# Designing a minibinder against an actinomycete oxidoreductase

Let's begin with a lysine. It sat on a strand of our target, a pyridine nucleotide-disulphide oxidoreductase dimerisation domain-containing protein from Actinomycetes, with a hydrophobic patch on one side and a charged helix on the other. Facing it was a helical minibinder of 77 residues. All structures and binding effects here were computed, and only experiments could confirm them.

The target: MNGGPQFTYISLDDGRIVTDQLIGTGARSTADRRAVPHTLFMTPPLSGVGLTEREACEQGHSVKIAAKPIAQIAAMPRARIVEETRGLMKFVIDAGTDQILGAALLSVDSQELINTVALAMRHGVTASELRDTIYTHPSSTEGFNEVLAAG

The starting binder: HHHHDEHLSRAERRAAREEALLRAMSRLLDRFIEQEREAMREGARSGDFPGAMREIRRLYDDFLDDVMDEVEKALNQ

Predicted complex (target, then binder):
Amino acid sequence: MNGGPQFTYISLDDGRIVTDQLIGTGARSTADRRAVPHTLFMTPPLSGVGLTEREACEQGHSVKIAAKPIAQIAAMPRARIVEETRGLMKFVIDAGTDQILGAALLSVDSQELINTVALAMRHGVTASELRDTIYTHPSSTEGFNEVLAAG
Amino acid sequence: HHHHDEHLSRAERRAAREEALLRAMSRLLDRFIEQEREAMREGARSGDFPGAMREIRRLYDDFLDDVMDEVEKALNQ
């Protein structure tokens, strides 16, 4: 491992962040461009995709927020096992269409969880559909059931 | 978001505090995301990505402390 955890995640994040900001991604479709996930590898990691709440409001969307602190999500067994329950999951949702406009996941495992959200967004999966999906138990992904029910 | 009824139930007061916590955490999160993006833009302009990452770590630590302060306030009410 080159340079330990700090160097490893800096290499991945710095490369992708710089490339995305300077050149733009090589997304294969318009939906792909809007659903490019990214991770800041801190402890806990912060992962995101799509629009922030402010960006969605600035673009004129009718915005609904679904959010919950990690410590209040009952189904976060890995967070409790590794003793990292700091953070929150936040989804930005178009209130009229129920489309997921974006997400910010400050959480253990968020670097993996954000990929599920990005794939869902790319294929037009609604917030209600993601909320109502059956996930393995125990898993960090089942936290989506609780967070998206809170909106 | 206060109810106007002076006879708020215990459950209604708890719900109001939980909503306030979520709004505070969400505001802090959005602010950090903006700060991170600006730090990365400055790193790109200067070519000093190690410096950008040091600033982002400082901002992240401050942000996480602020989030945990809000959580602790909410748990102690």
């Amino acid at each position: 491992m080159n340079g330990g955890p700090q160097f490893t995640y800096i290499s991945l994040d710095d490369g992708r962040i710089v490339t995305d900001q300077l050149i733009g991604t090589g997304a294969r479709s318009t939906a792909d461009r809007r659903a490019v996930p990214h991770t800041l590898f801190m402890t806990p990691p912060l992962s995101g995709v799509g629009l922030t709440e402010r960006e969605a409001c600035e673009q004129g969307h009718s915005v609904k927020i679904a959010a919950k602190p990690i410590a209040q999500i009952a189904a976060m067994p890995r967070a409790r096992i590794v003793e990292e329950t700091r953070g929150l999951m936040k989804f930005v949702i178009d209130a009229g269409t129920d489309q997921i406009l974006g997400a910010a996941l400050l959480s253990v495992d968020s670097q993996e969880l954000i990929n599920t959200v990005a794939l869902a967004m790319r294929h037009g999966v609604t917030a209600s559909e993601l909320r109502d999906t059956i996930y393995t138990h125990p898993s960090s992904t089942e936290g989506f059931n609780e967070v998206l029910a809170a909106g | 978001h206060h109810h106007h009824d002076e006879h708020l139930s215990r459950a209604e007061r708890r719900a109001a505090r939980e909503e306030a916590l979520l709004r505070a955490m969400s505001r802090l999160l959005d602010r950090f995301i903006e700060q991170e993006r600006e730090a990365m833009r400055e790193g790109a302009r200067s070519g000093d990505f190690p410096g950008a990452m040091r600033e982002i770590r400082r901002l992240y630590d401050d942000f996480l402390d602020d989030v945990m302060d809000e959580v602790e306030k909410a748990l102690n009410q």

That lysine was the target's Lys90. Each design made substitutions in the binder and was compared with the current lead, initially the starting sequence.

## L21K, R23D, D30K and F49E

On the binder's second helix, Asp30 formed a salt bridge with target Lys90, close to target Glu53. Leu21 grazed target Gln72, while Arg23 and Phe49 had no lasting contacts.

Predicted binding was far weaker, and no reliable pose emerged. Placing a lysine opposite Lys90 may have turned attraction into repulsion, although the other substitutions could have contributed.

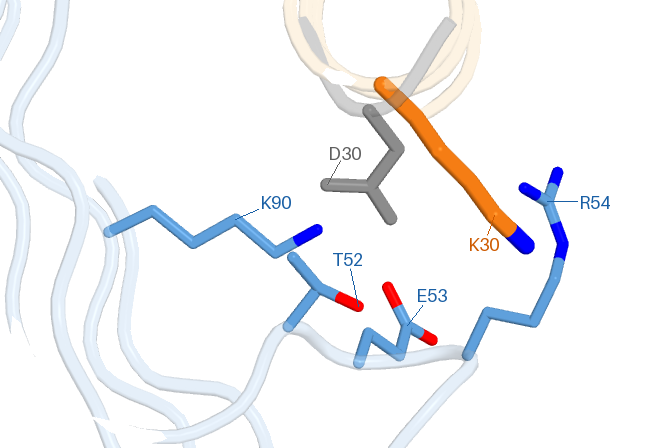
D30K overlaid on the earlier pose near Glu53 and Lys90, with the old side chain gray, the new one orange and target residues blue. Each close-up shows one of several predicted models, with close polar atoms joined by dashes; only those that persist from model to model count as bonds in the text.

## M53W and Y60I

On the third helix, Met53 rested against target Ile10. Tyr60 lay against the target's Met42, Thr43 and Leu106, hydrogen-bonding to the backbone of Thr43 and Pro44.

This design underperformed badly in silico. The pose shifted, Trp53 found no stable partner, and Ile60 contacted target Leu40 and Met42. Isoleucine lacks tyrosine's reach and hydroxyl, so the lost backbone bonds were a plausible cause.

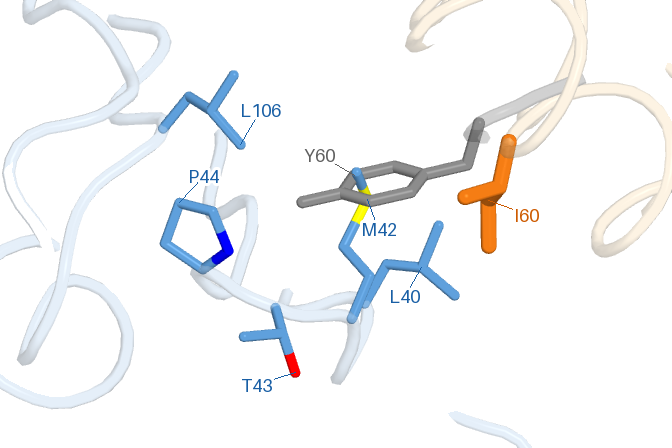
Y60I beside target Met42, Thr43, Pro44 and Leu106.

## E36R, R37K, M40E and V71I

The binder's Glu36 brushed target Ile17 and Leu40, Arg37 paired with target Glu55, and Met40 leaned on Ile17. Val71 had no regular partner.

The set was predicted to be harmful. Lys37 kept the salt bridge, but Glu40 lost the hydrophobic contact, and the binder's Glu34 came near target Glu55. Either difference might have mattered.

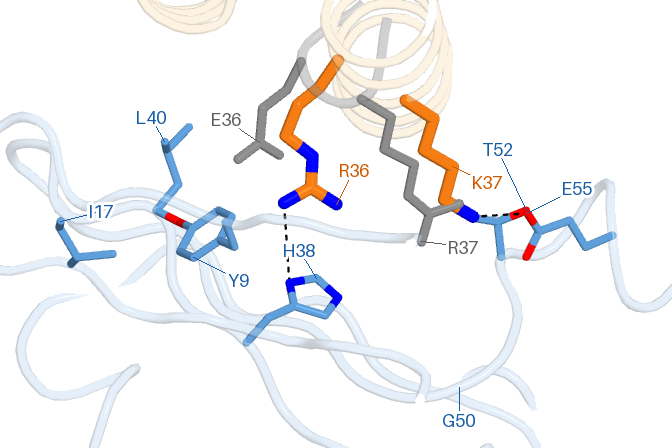
R37K and E36R near target Ile17, Leu40 and Glu55.

## A44V and R57Q

Here the binder's Ala44 stood clear of the target, while Arg57 lay against target Met42.

Predicted binding weakened. Gln57 still touched Met42 and Val44 stayed clear, so the contacts offered no explanation.

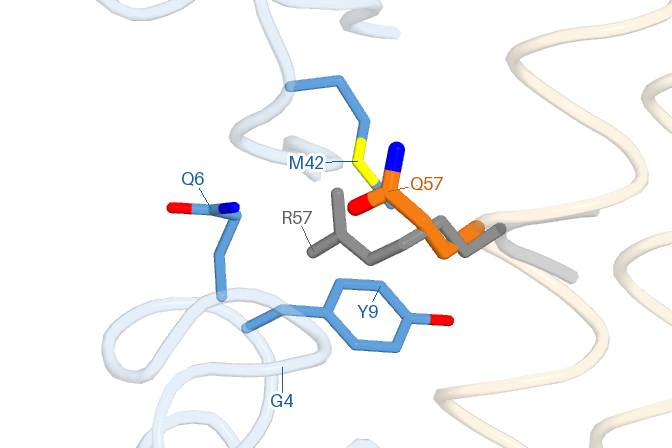
R57Q beside target Met42.

## I33E and L64M

The binder's Ile33 lightly touched target Leu46, Thr52 and Ala104, and Leu64 rested on target Arg86.

The pair underperformed in silico. Met64 reached target Leu106 as well as Arg86, while Glu33 lost touch with Leu46. A charge at the edge of the hydrophobic patch may have been costly.

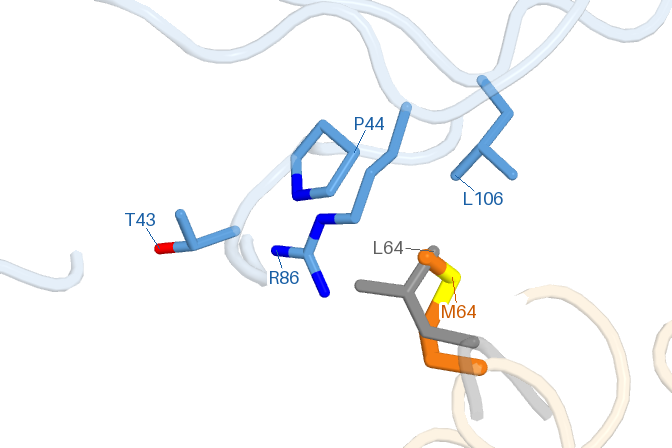
L64M near target Arg86 and Leu106.

## S26E and A74S

Back at target Lys90, the binder's Ser26 supplied a hydrogen bond and some packing. Ala74 made no persistent contact.

Predicted binding was stronger, and this design became the current lead. Glu26 formed a salt bridge with Lys90, giving it an acidic partner alongside Asp30. That probably outweighed the proximity of target Glu53 and the binder's Leu29 losing contact with target Ala104. Ser74 stayed off the interface, though its effect was not tested separately.

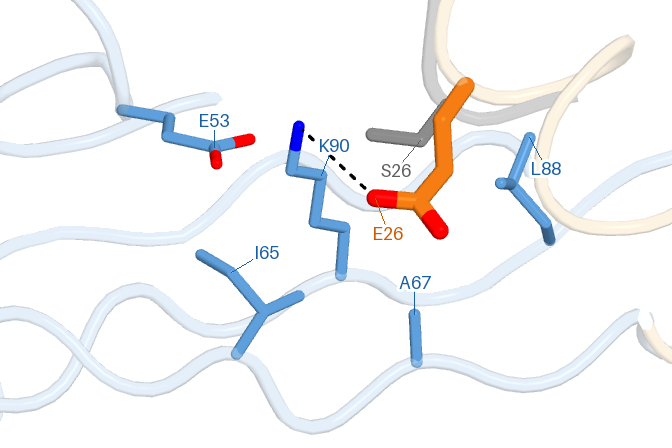
S26E near target Lys90 and Glu53.

## L22I and S46K

The binder's Leu22 covered a target strand at Ala67, Lys68 and Pro69. Ser46 had no regular partner.

These substitutions were predicted to be very harmful. Ile22 reached only Ala67, Lys46 gained nothing, and the binder's Leu29 lost target Leu88. Isoleucine branches closer to the backbone than leucine, which may have spoiled the fit.

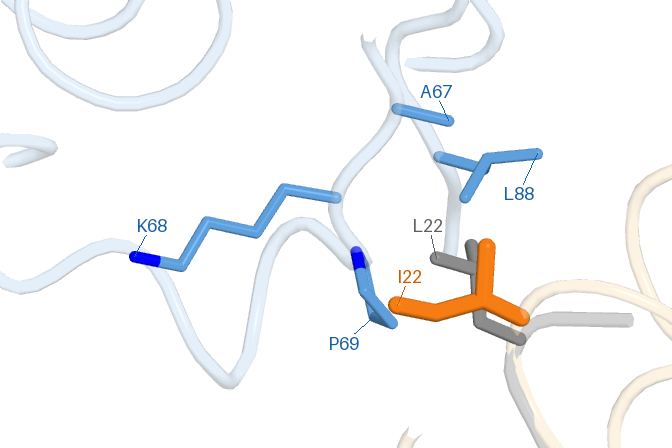
L22I beside target Ala67, Lys68 and Pro69.

## L22H and R37M

Leu22 spanned that same strand, and Arg37 formed a salt bridge with target Glu55 while sitting near target Arg54.

Predicted binding fell sharply, with no dependable pose. A polar ring may have suited the strand poorly, and methionine could not form the salt bridge. The two effects could not be separated.

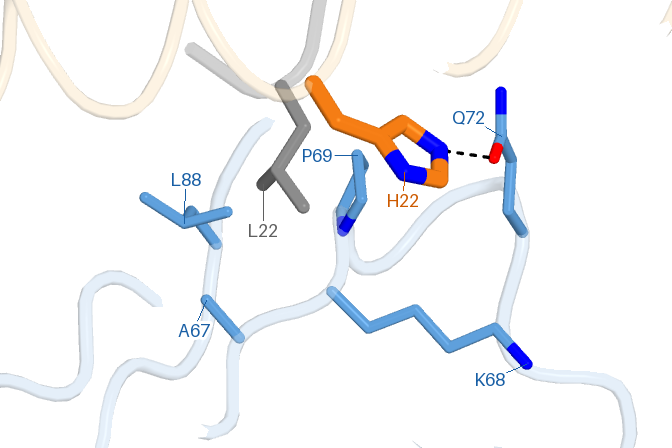
L22H with target Ala67, Lys68 and Pro69.

## D30E, R37K, M40R and L64M

In the current lead, Asp30 paired with target Lys90 and Arg37 with target Glu55. Met40 skimmed target Val18 and Gln21, and Leu64 rested on target Arg86.

This design outperformed the current lead in silico and replaced it. The longer Glu30 kept Lys90 and added a hydrogen bond to the backbone of target Glu53. Lys37 retained its bridge, Arg40 grazed target Leu40, and Met64 added Leu106. The extra reach at 30 and 64 plausibly helped, but R37K and L64M had also appeared in designs that underperformed, so no substitution earned sole credit.

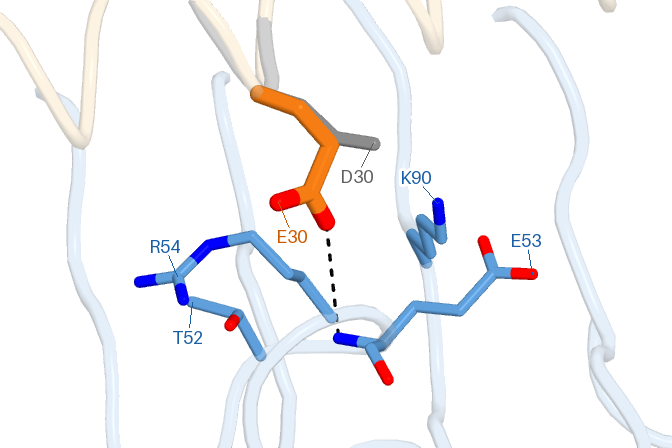
D30E near target Glu53 and Lys90.

## E26R, L29A, E30W and R40I

The binder's Glu26 and Glu30 both paired with target Lys90. Leu29 sat against target Leu46 and Leu88, and Arg40 was peripheral.

Predicted binding was much weaker, and the pose became uncertain. Removing both acids while shrinking a central hydrophobic side chain probably left this helix little to hold.

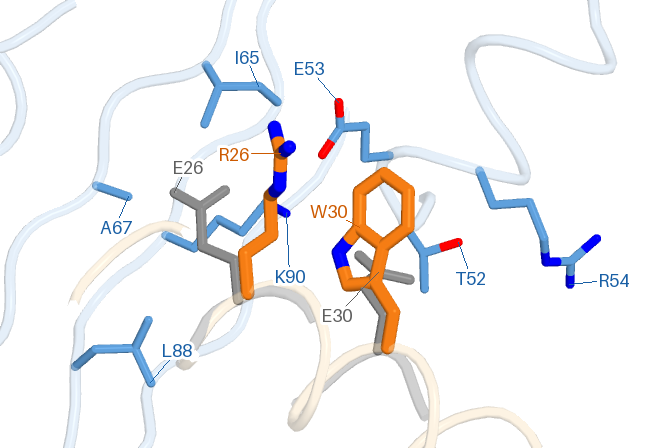
E26R and E30W overlaid on the earlier pose around target Glu53 and Lys90.

## M25I, E30D, R40M and Y60F

The binder's Met25 contacted target Pro69, Gly87 and Leu88. Glu30 engaged target Lys90 and Glu53, Arg40 brushed target Leu40, and Tyr60 bonded to the backbone of target Thr43 and Pro44.

The combination was predicted to be severely harmful, and no trustworthy pose was found. Asp30 and Met40 had both served in earlier leads, so suspicion fell on Ile25 and Phe60. Phenylalanine keeps the ring but lacks the hydrogen-bonding hydroxyl.

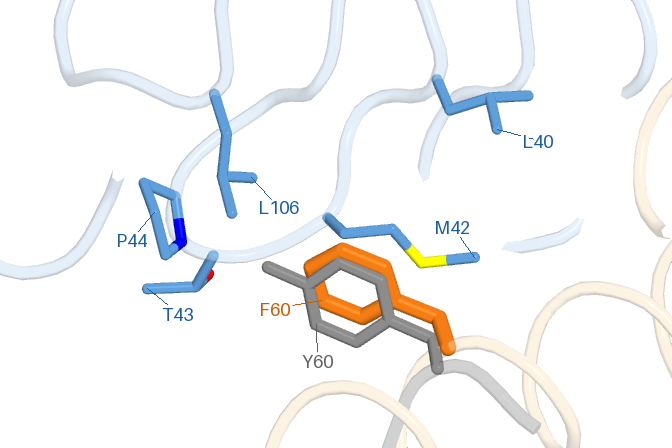
Y60F with target Met42, Thr43, Pro44 and Leu106.

## M25I, E26N, I33V and M68E

Met25 lay across the target's Pro69, Gly87 and Leu88, and Glu26 paired with its Lys90. Ile33 skirted the hydrophobic patch, while Met68 rested on target Arg86.

The design underperformed in silico. Ile25 held only Leu88, Asn26 offered Lys90 a hydrogen bond in place of a salt bridge, and Val33 merely grazed target Thr52. Glu30 also lost its backbone bond. Glu68 gained a salt bridge with Arg86, apparently too little to compensate.

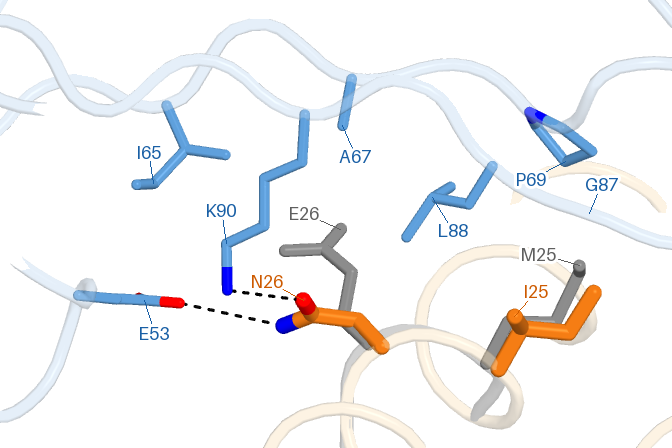
E26N and M25I near target Pro69, Leu88 and Lys90.

## M25S, E26R, R40Y and M64E

Again Met25 covered target Leu88 and Glu26 paired with target Lys90. Arg40 sat at the margin, and Met64 spanned target Arg86 and Leu106.

Predicted binding dropped steeply, leaving no credible pose. Likely reasons were the loss of hydrophobic packing from both methionines and a positive charge facing Lys90.

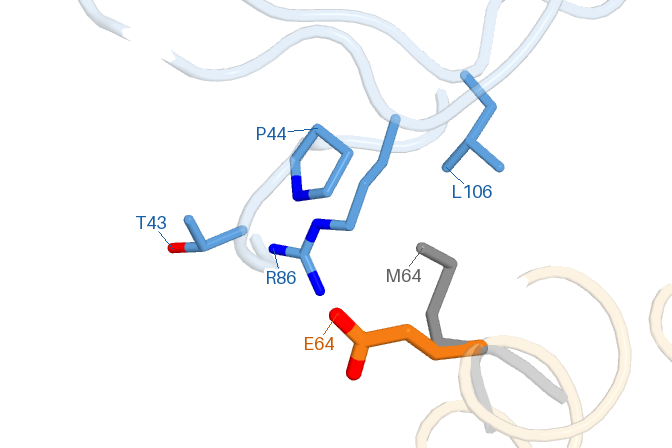
M64E overlaid on the earlier pose near target Arg86 and Leu106.

## D61R and M68E

On the third helix, Asp61 had no lasting contact, and Met68 leaned on target Arg86.

The pair was predicted to be harmless but brought no gain, so the current lead stayed. Arg61 remained unengaged, while Glu68 kept the packing and added a salt bridge to Arg86. Perhaps the cost of displacing water from those charges offset their attraction.

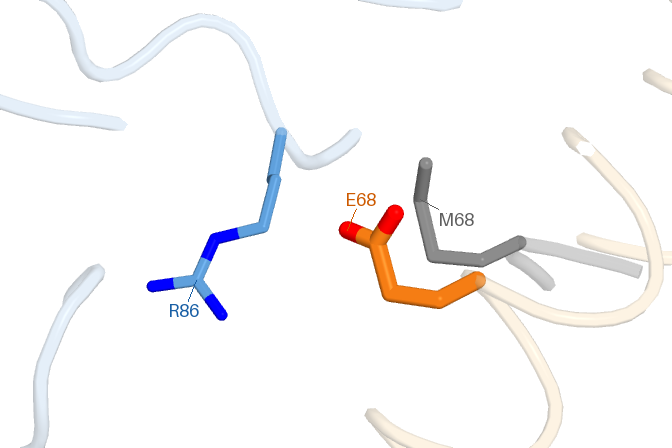
M68E beside target Arg86.

## H4D and E34L

His4, on the binder's first helix, made no regular contact. Glu34 paired with target Arg54 but sat close to target Glu55.

Predicted binding was essentially unchanged, and neither substitution was kept. Asp4 stayed free, Leu34 rested on Arg54, and Glu30 lost its backbone bond. New packing and relief from repulsion may have balanced the lost polar contacts.

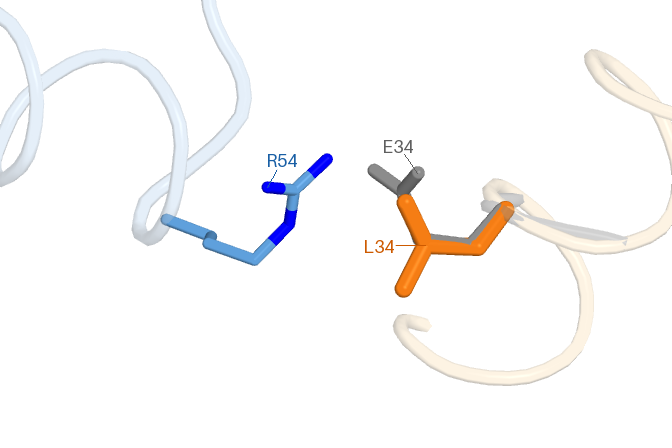
E34L beside target Arg54.

## P50A and D61R

Neither Pro50 nor Asp61, both on the binder's third helix, consistently touched the target.

The design performed about as well as the current lead in silico and was not adopted. Ala50 stayed clear, Arg61 brushed target Met42, and the binder's Tyr60 picked up target Leu40. These additions seemed too marginal to matter.

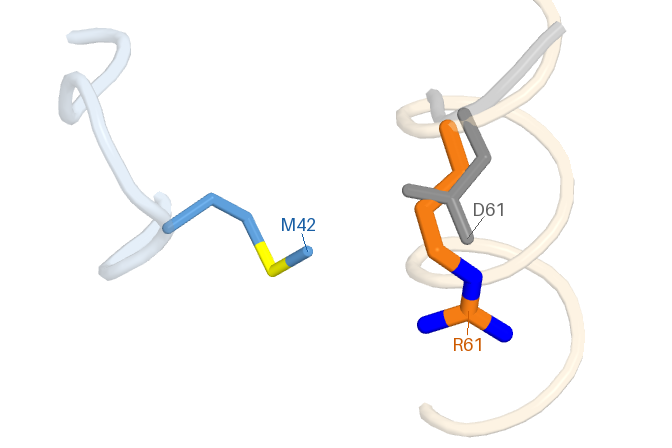
D61R near target Met42.

## What this target wants from a binder

The best design carried S26E, D30E, R37K, M40R, L64M and A74S. Its predicted binding was far stronger than that of the starting binder, and its interface was modelled with confidence.

The final binder: HHHHDEHLSRAERRAAREEALLRAMERLLERFIEQEKEARREGARSGDFPGAMREIRRLYDDFMDDVMDEVEKSLNQ

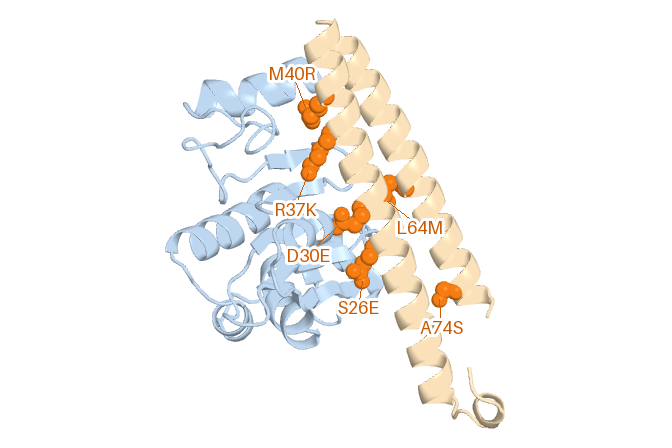
The final complex, with the target pale blue, the binder pale orange and side chains that differ from the start as orange spheres.

The predictions favored glutamates at binder positions 26 and 30, both paired with target Lys90, and a positive residue at 37 facing target Glu55. Beside these, they favored Leu22 and Met25 along the target's Ala67–Pro69 strand and Leu88, with Leu29 and Phe32 covering target Leu46.

On the third helix, they favored Tyr60, with its ring on target Met42 and Leu106 and its hydroxyl available to the loop backbone. Hydrophobic side chains at 56, 63 and 64 completed that surface. Positions 34, 61 and 68 appeared more tolerant.

Most substitutions came in groups, so the warnings are inferences. The predictions argued against positive charges facing Lys90, isoleucine or polar residues at 22 and 25, acids at 33 and 64, and any loss of the hydroxyl at 60.